Nanobody recognition of a bacterial DUF503 domain-containing protein

The surface that this nanobody covered on a bacterial DUF503 domain-containing protein consisted of the edge of a β-sheet and an adjacent helix. The sheet offered backbone groups for hydrogen bonding, along with hydrophobic side chains, while the helix presented several acidic ones. All structures and outcomes described here were computed predictions, untested by experiment.

Target sequence: MPVVGLLSLELYLPNASSLKEKRMVLRSVKDRLRKFNIAIAETDHHNLWQRARLDVVAISTDTKTVDQALAAAENEIERVYPGLVCNSRVEFLT

Starting nanobody sequence: EVQLVESGGGVVQPGGSLRLSCAASGFTFSHYSMSWVRQAPGKGPEWVSYINRSGTYTRYADSVKGRFTISRDNSKNTLYLQMNSLRPEDTALYYCAKPDPDGFGGEFDLSSQGTLVTVSS

The two are predicted to dock like this:
Amino acid sequence: MPVVGLLSLELYLPNASSLKEKRMVLRSVKDRLRKFNIAIAETDHHNLWQRARLDVVAISTDTKTVDQALAAAENEIERVYPGLVCNSRVEFLT
Amino acid sequence: EVQLVESGGGVVQPGGSLRLSCAASGFTFSHYSMSWVRQAPGKGPEWVSYINRSGTYTRYADSVKGRFTISRDNSKNTLYLQMNSLRPEDTALYYCAKPDPDGFGGEFDLSSQGTLVTVSS
Repeated sequence: MPVVGLLSLELYLPNASSLKEKRMVLRSVKDRLRKFNIAIAETDHHNLWQRARLDVVAISTDTKTVDQALAAAENEIERVYPGLVCNSRVEFLT
Repeated sequence: EVQLVESGGGVVQPGGSLRLSCAASGFTFSHYSMSWVRQAPGKGPEWVSYINRSGTYTRYADSVKGRFTISRDNSKNTLYLQMNSLRPEDTALYYCAKPDPDGFGGEFDLSSQGTLVTVSS
């Protein structure tokens, strides 16, 4: 049976002074995560300069593999952009 | 039902140490980043510290950096705050907080009892 996991990230960009600046950061995040076996989208706060919500989905054959993929994605963001993630949660959809 | 129960508060002298614990139940603790939030008498809530789901990344408010250490034990569903070099300004009711998906930055659901820390000579 496939396992589907959803990682929800709230991002805080205290130094962003425009939506353009925010979009550049989010594009960089999305581009860096393309190498992982995941799908990613901005899902809220589209009109706020200093906030974003990103949702990341992984699918595999077991919960452990899905959790590891989502953790790798989260850890990459935290490594490259310290302080960007202000909260996170995981939910298994299956 | 989601429950967060804080403990380990008390009265200490300036320069003293305390270790706070937060016991979590009613949800899968390891699925959430967690924070400590404090509320001094007559003031609004203040974010203190953050830890990611696995415990590999932590953040601190400038006012506590270098003095406080957040940690978690996912096998025990417990969050910790080690507080060293305590100052009178650290006197507050301390809460652990699960992420509120609608929260921004420092917005937290503080419906638990908290644990009181009093720092006085």

Residues are numbered sequentially along each chain, not by an antibody convention. At the outset, binder His31 and Ser33 paired with the backbone of target Val90 and Ser88 in the sheet, and binder Asn52, Arg53 and Tyr57 faced the helix. Each mutant was made from, and compared with, the best design so far, called the template. Mutated residues always belong to the binder, and the partners they contact belong to the target.

1. T56S and G103S altered Thr56, which grazed target Asn75, and Gly103, which had no steady partner. Introduced into this binder, the pair was a predicted improvement for binding, and the mutant became the template. Ser56 still grazed Asn75, Ser103 lightly met Asn87, and binder Tyr57 left target Pro82. These small shifts did not explain the gain or assign it to either mutation.

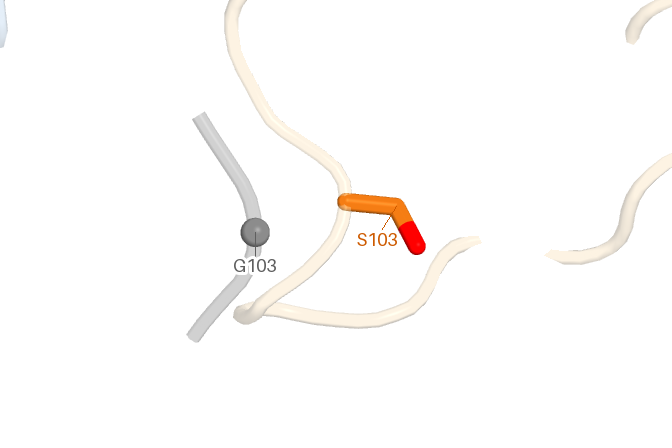
G103S, with the old residue gray and the new one orange; target residues, blue in other close-ups, are too distant to be drawn. In every panel, a dashed line is a polar contact in that particular model; some don't hold up in repeat predictions, and the text doesn't count them.

2. H31Q, S33L and N52K replaced His31, which rested on target Val90 and Phe92, Ser33, which bonded to the Ser88 backbone, and Asn52, which bonded to Glu78. In their presence, predicted binding was greatly diminished, and the template was retained. The mutant could not be placed reliably on the target, so no single mutation could be blamed.

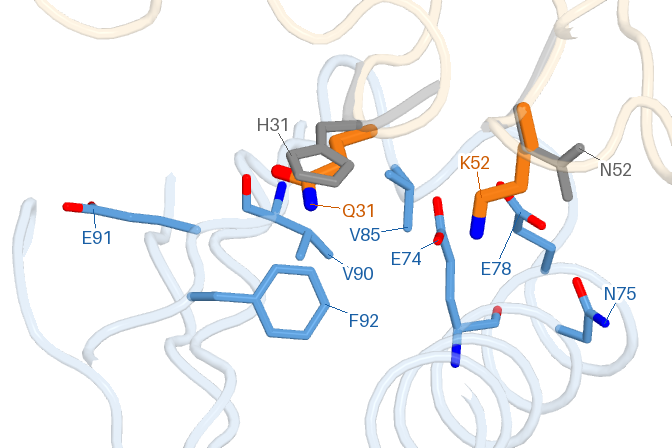
N52K and H31Q, laid onto the template's pose, with target Glu74, Asn75, Glu78, Val90 and Phe92.

3. H31E put a carboxylate in place of the ring lying against target Val90 and Phe92. Once it was introduced, the modelled interaction weakened sharply, and the mutation was dropped. Glu31 preserved the backbone hydrogen bond to Val90 but lost the packing. A charged side chain probably made a poor cover for this hydrophobic patch.

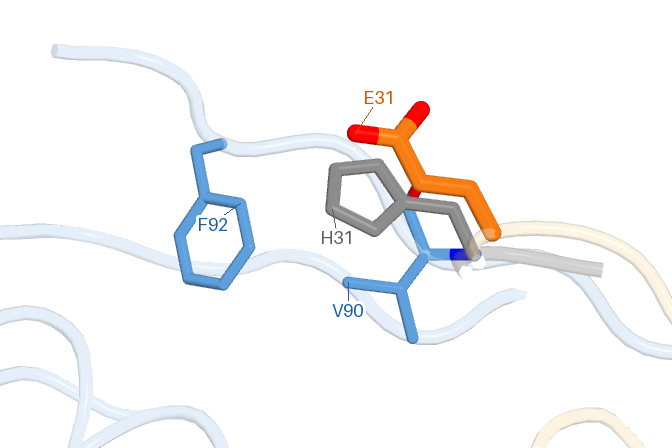
H31E beside target Val90 and Phe92.

4. H31V and R53V replaced the histidine on target Val90 and Phe92 and an arginine that formed salt bridges with Asp67 and Glu74 while touching Arg89 and Val90. Together they were a setback for predicted binding and were not kept. Both valines contacted only Val90. Binder Tyr50 gained a hydrogen bond to Glu74, but binder Asn52 and Tyr57 lost theirs to Glu78 and Gly83. The shorter side chains may have covered too little surface, though their effects could not be separated.

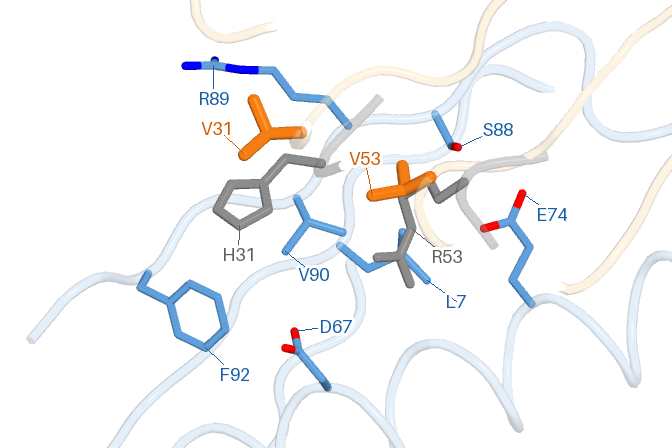
R53V and H31V with target Asp67, Glu74, Arg89, Val90 and Phe92.

5. Y32Q and S33Q changed Tyr32, which leaned on target Arg89, and Ser33, which engaged the Ser88 backbone through both main chain and hydroxyl. With these glutamines present, computed binding appeared much diminished, and the template stood. No dependable binding arrangement emerged. Loss of the ring, crowding at the sheet edge, or both could have been responsible.

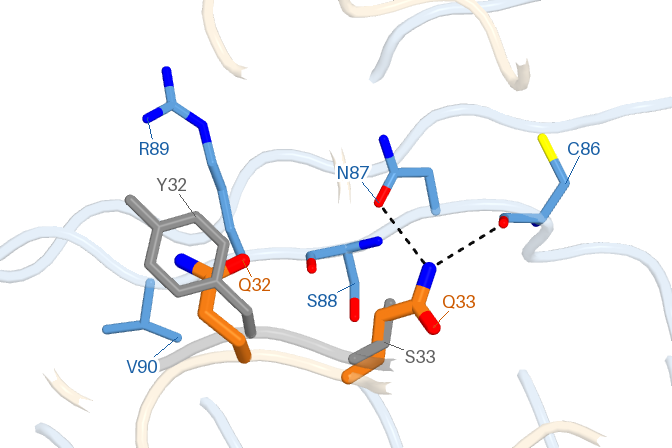
S33Q and Y32Q with the target strand from Cys86 to Val90.

6. R53L, D100S and D102G removed the arginine that bridged to target Asp67 and Glu74, an aspartate that brushed Asn87, and another with no steady contact. Once they were introduced, the predicted interaction strengthened, and all three entered the template. Leu53 packed against Glu74 and Ser88 and bonded to Glu74 through its backbone, while Ser100 and Gly102 skimmed Arg89. Binder His31 gained a hydrogen bond to Asp67, binder Asn52 switched its bond from Glu78 to Glu74, and binder Tyr57 lost its bond to Gly83. Leucine may have let its neighbours settle against the helix, but this mutant alone could not apportion the credit.

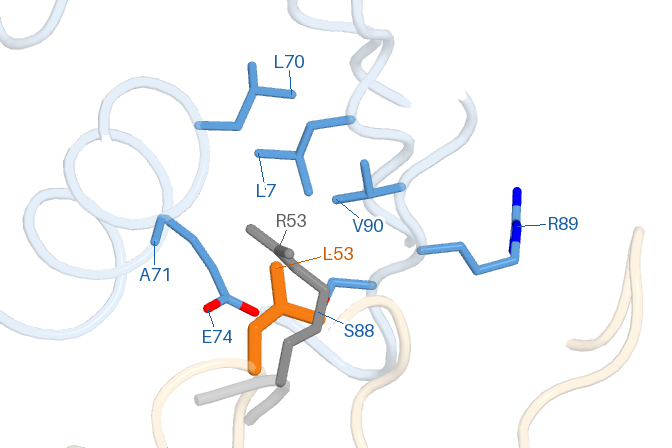
R53L among target Leu7, Leu70, Ala71, Glu74, Ser88 and Val90.

7. Y57N removed a ring that lay across target Asn75, Glu78 and Arg79. In this binder it was a large setback for predicted binding and was discarded. The nanobody adopted a different pose, in which Asn57 touched Ala71 and hydrogen-bonded to its backbone and to Asn75. The broad tyrosine ring had probably helped hold the binder in register on the helix.

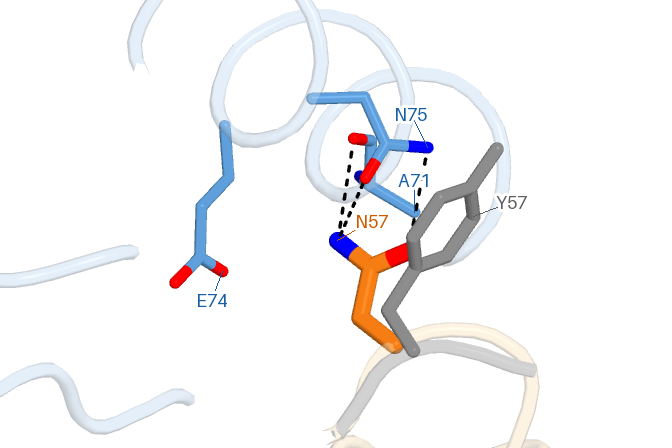
Y57N, with the template laid onto the new pose, near target Ala71, Glu74 and Asn75.

8. S56V replaced a serine in marginal contact with target Asn75. In its presence, modelled binding appeared enhanced, and the mutation was carried forward. Val56 touched Asn75 just as lightly, so the contacts offered no explanation. A β-branched side chain may have steadied the binder's own loop.

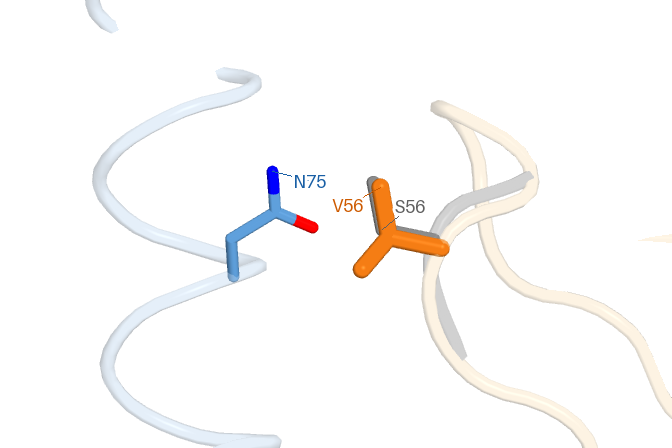
S56V beside target Asn75.

9. N52S shortened a residue that by now hydrogen-bonded to target Glu74 and Asn75 and packed against Glu74 and Glu78. Once it was introduced, the computed interaction weakened, and the template kept asparagine. Ser52 made only glancing contact with the glutamates, apparently being too short to reproduce the amide's hydrogen bonds.

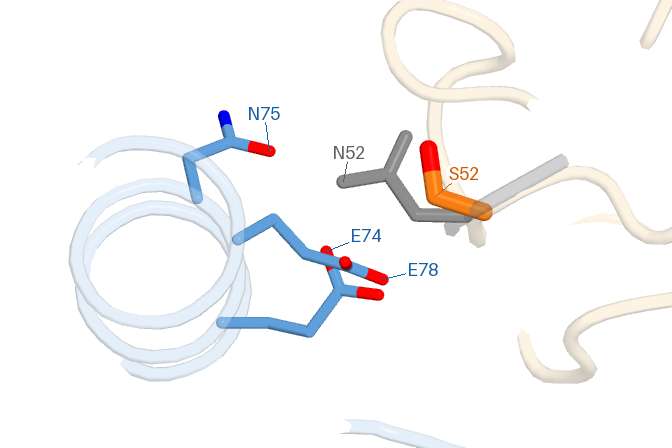
N52S with target Glu74, Asn75 and Glu78.

10. S100I enlarged a serine that had no lasting target contact in this template. The mutation was a neutral change for predicted binding and was not adopted. Ile100 found no partner either, which suggested that this side chain contributed little to the interface.

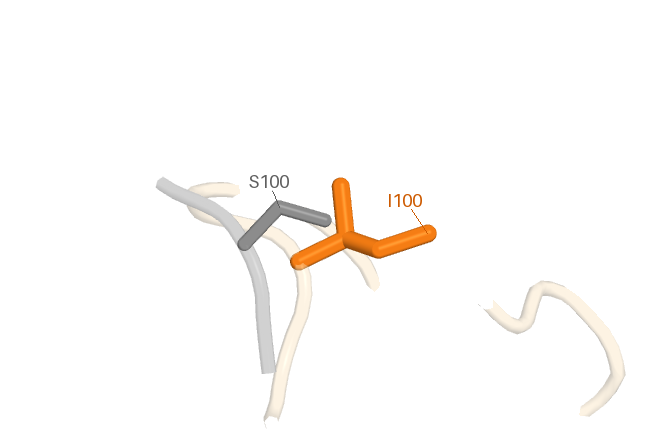
S100I, with no target residue near enough to be drawn.

11. S33K replaced the serine bonded to the backbone of target Ser88. In the presence of lysine, predicted binding was greatly diminished, and serine was retained. Lys33 lost the Ser88 bonds, instead reaching the Val85 backbone and lying against Cys86. Binder Arg59 gave up its own bond to Val85 and a salt bridge with Glu78. The long side chain probably both disrupted strand pairing and displaced the arginine.

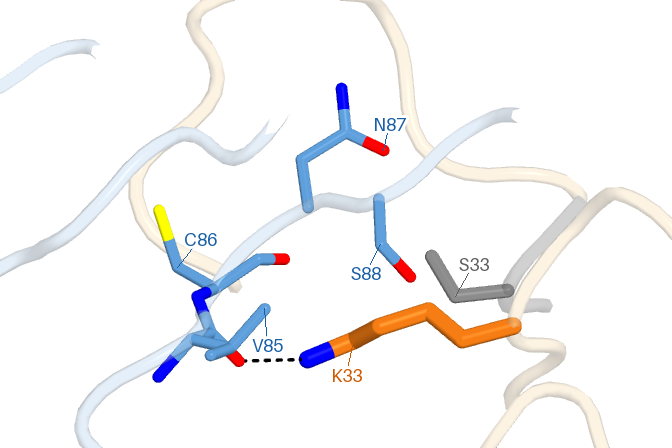
S33K with target Val85, Cys86, Asn87 and Ser88.

12. G105I added a side chain where glycine had scarcely reached target Cys86. Once it was introduced, the modelled interaction strengthened, and the mutant became the template. Ile105 packed against target Tyr12, which binder Phe104 also contacted, and likely extended the hydrophobic cover over that ring.

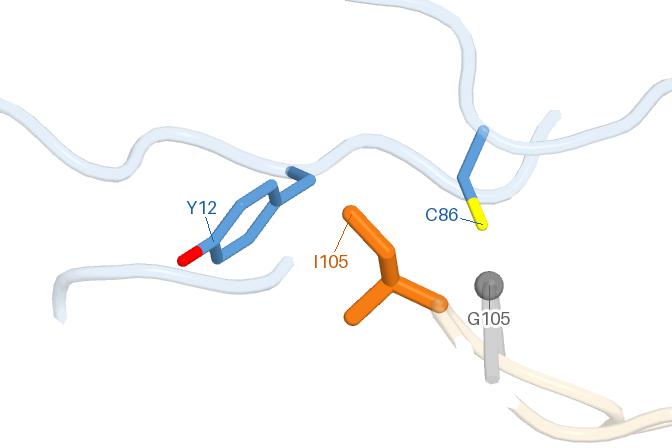
G105I with target Tyr12 and Cys86.

13. Y57R exchanged the ring on target Asn75, Glu78 and Arg79 for a flexible, positive side chain. Introduced into this binder, it was a severe setback for computed binding and was rejected. Arg57 still lay against Glu78 and Arg79 but lost Asn75, and it brought its charge close to that of Arg79. Repulsion and loss of the ring probably outweighed new contacts from binder Phe104 and Ile105 to target Cys86.

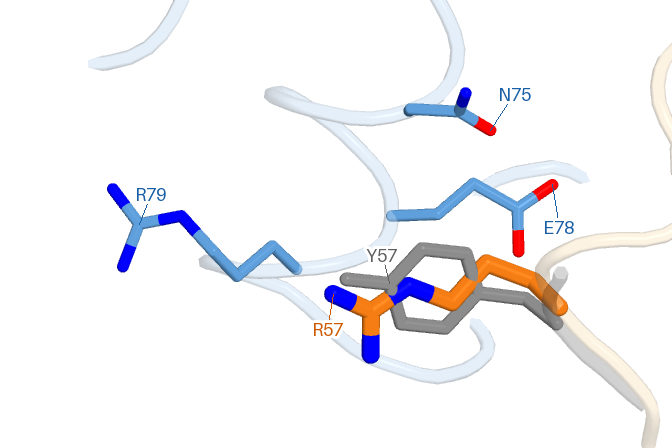
Y57R with target Asn75, Glu78 and Arg79.

14. V56T substituted a hydroxyl for a methyl group in the valine that brushed target Asn75. In its presence, predicted binding appeared essentially unaffected, and valine stayed. Thr56 made the same faint contact. Since threonine matched valine and serine fell short of it, branching seemed to matter more here than polarity.

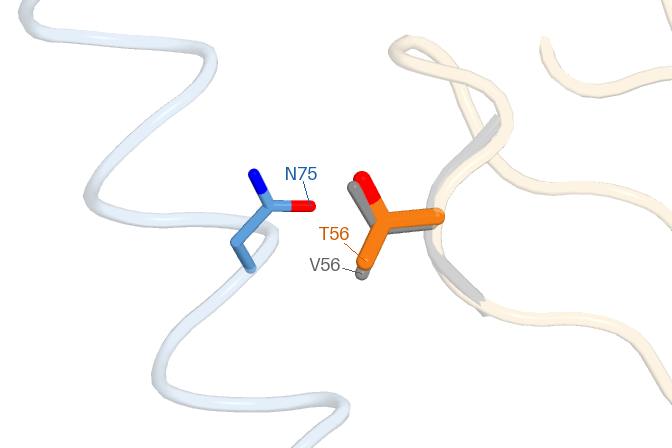
V56T beside target Asn75.

15. I105E placed a charge where isoleucine had rested on target Tyr12. Once it was introduced, the predicted interaction weakened, and the template was unchanged. Glu105 had no stable partner, and the backbone of binder Gly102 lost a hydrogen bond to target Arg51. Together with the glycine comparison, this pointed to a benefit from nonpolar contact with Tyr12.

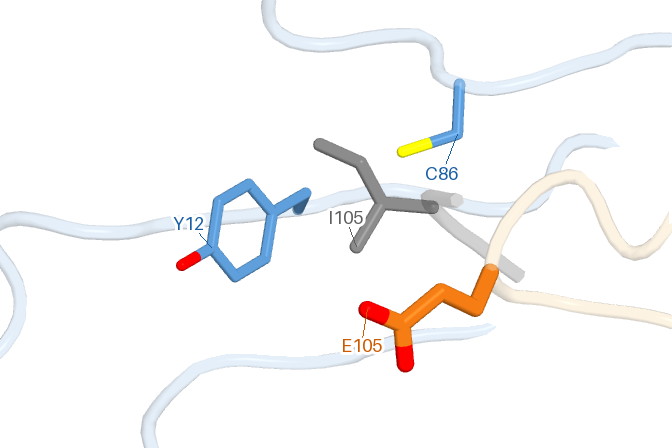
I105E with target Tyr12 and Cys86.

16. L53R restored the starting arginine in place of the leucine against target Glu74 and Ser88. On its own, it was a major setback for modelled binding, and leucine was kept. Arg53 recovered the salt bridges with Asp67 and Glu74, and binder Phe104 gained contact with Cys86. However, binder His31 lost its bond to Asp67, and binder Asn52 lost its hold on Glu74. Arginine seemed to compete with its neighbours for these acidic groups, at a cost that its salt bridges did not repay.

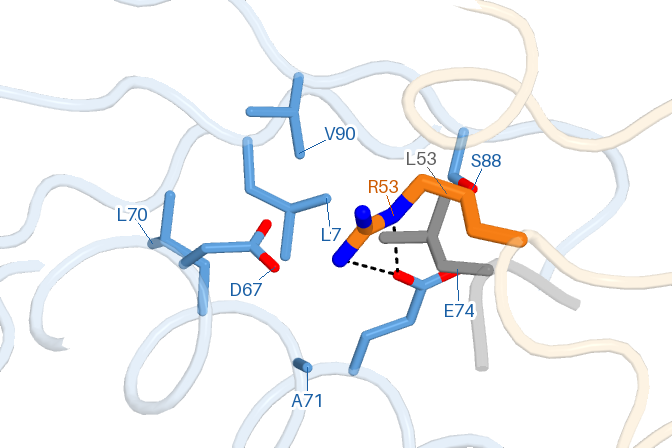
L53R among target Leu7, Asp67, Glu74, Ser88 and Val90.

17. L53F, P101Y and F104W enlarged the leucine on target Glu74 and Ser88, a proline that grazed Arg89, and the phenylalanine on Tyr12 and Arg51. With all three present, computed binding appeared strongly diminished, and none was kept. Phe53 contacted Leu7, Ala71, Glu74 and Val90, but its backbone and binder Asn52 no longer bonded to Glu74. Tyr101 bonded to and packed against the target's own Arg53, Trp104 kept the former partners, and binder Val56 settled against Asn75. The added packing may not have compensated for lost hydrogen bonds, although no mutation was isolated.

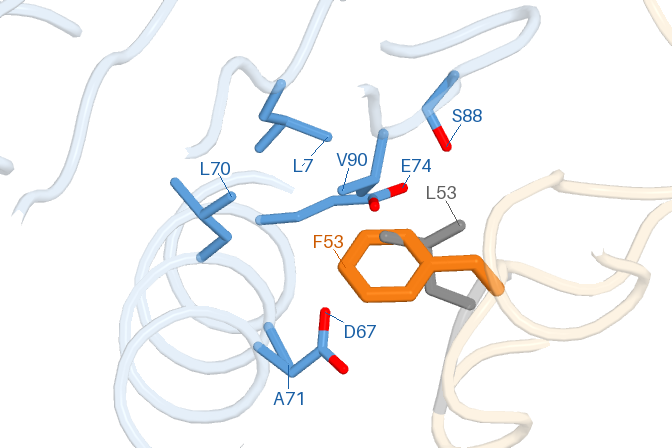
L53F among target Leu7, Ala71, Glu74, Ser88 and Val90.

18. H31L, N52K and F104D altered the histidine at target Asp67, Val90 and Phe92, the asparagine at Glu74, Asn75 and Glu78, and the ring on Tyr12 and Arg51. Once they were introduced, the predicted interaction weakened drastically, and the template remained. The mutant had no trustworthy pose, perhaps because separate parts of the interface had been disturbed at once.

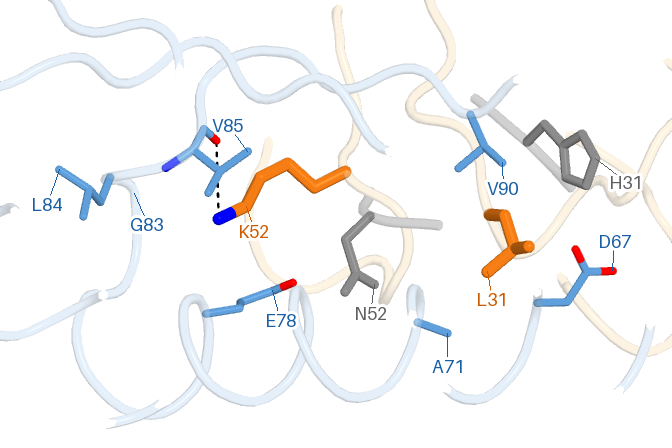
H31L and N52K with target Asp67, Ala71, Glu78 and Val90.

19. Y32R and L53Y replaced the tyrosine on target Arg89 and the leucine on Glu74 and Ser88. Introduced together, they were a large setback for predicted binding and were set aside. The binder's position was too uncertain for contacts to be assigned. Like charge near Arg89 and excess bulk at position 53 were both plausible causes.

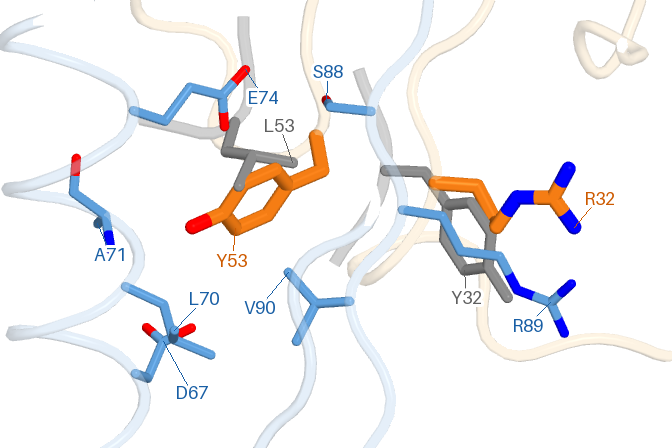
L53Y and Y32R with target Asp67, Glu74, Ser88, Arg89 and Val90.

The best design overall was mutant 12, which differed from the start by R53L, T56V, D100S, D102G, G103S and G105I. It was predicted to bind far better than the starting nanobody, and its interface was modelled with confidence.

Final sequence: EVQLVESGGGVVQPGGSLRLSCAASGFTFSHYSMSWVRQAPGKGPEWVSYINLSGVYTRYADSVKGRFTISRDNSKNTLYLQMNSLRPEDTALYYCAKPSPGSFIGEFDLSSQGTLVTVSS

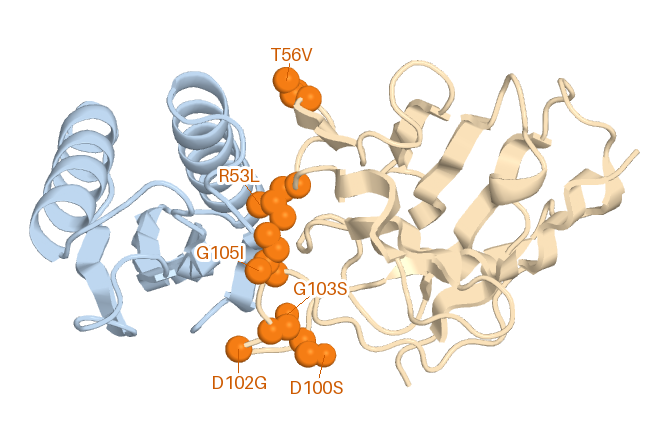
The whole final complex, with the target pale blue, the binder pale orange and side chains that differ from the start shown as orange spheres.

Along the sheet edge, the predictions favored a binder that paired its backbone with target Ser88 and Val90. Binder His31 covered Val90 and Phe92 while bonding to Asp67, and a small serine at position 33 supported the pairing. Binder Tyr32 on Arg89 and Ser103 bonded to Asn87 completed this region, though neither was tested alone.

Against the helix, the predictions favored an amide at binder position 52 for target Glu74 and Asn75, leucine at 53, and tyrosine at 57 across Asn75, Glu78 and Arg79. Binder Arg59 supplied a salt bridge to Glu78, and a β-branched residue suited position 56. At target Tyr12, the preferred design placed a hydrophobic residue at 105 beside binder Phe104.

The changes to avoid, by these predictions, were shortening the side chains at binder positions 52 and 57, and introducing glutamate at 31 or 105, lysine at 33, or arginine at 53 or 57. Despite the acidic helix, well-fitted neutral side chains were favored over added positive charge.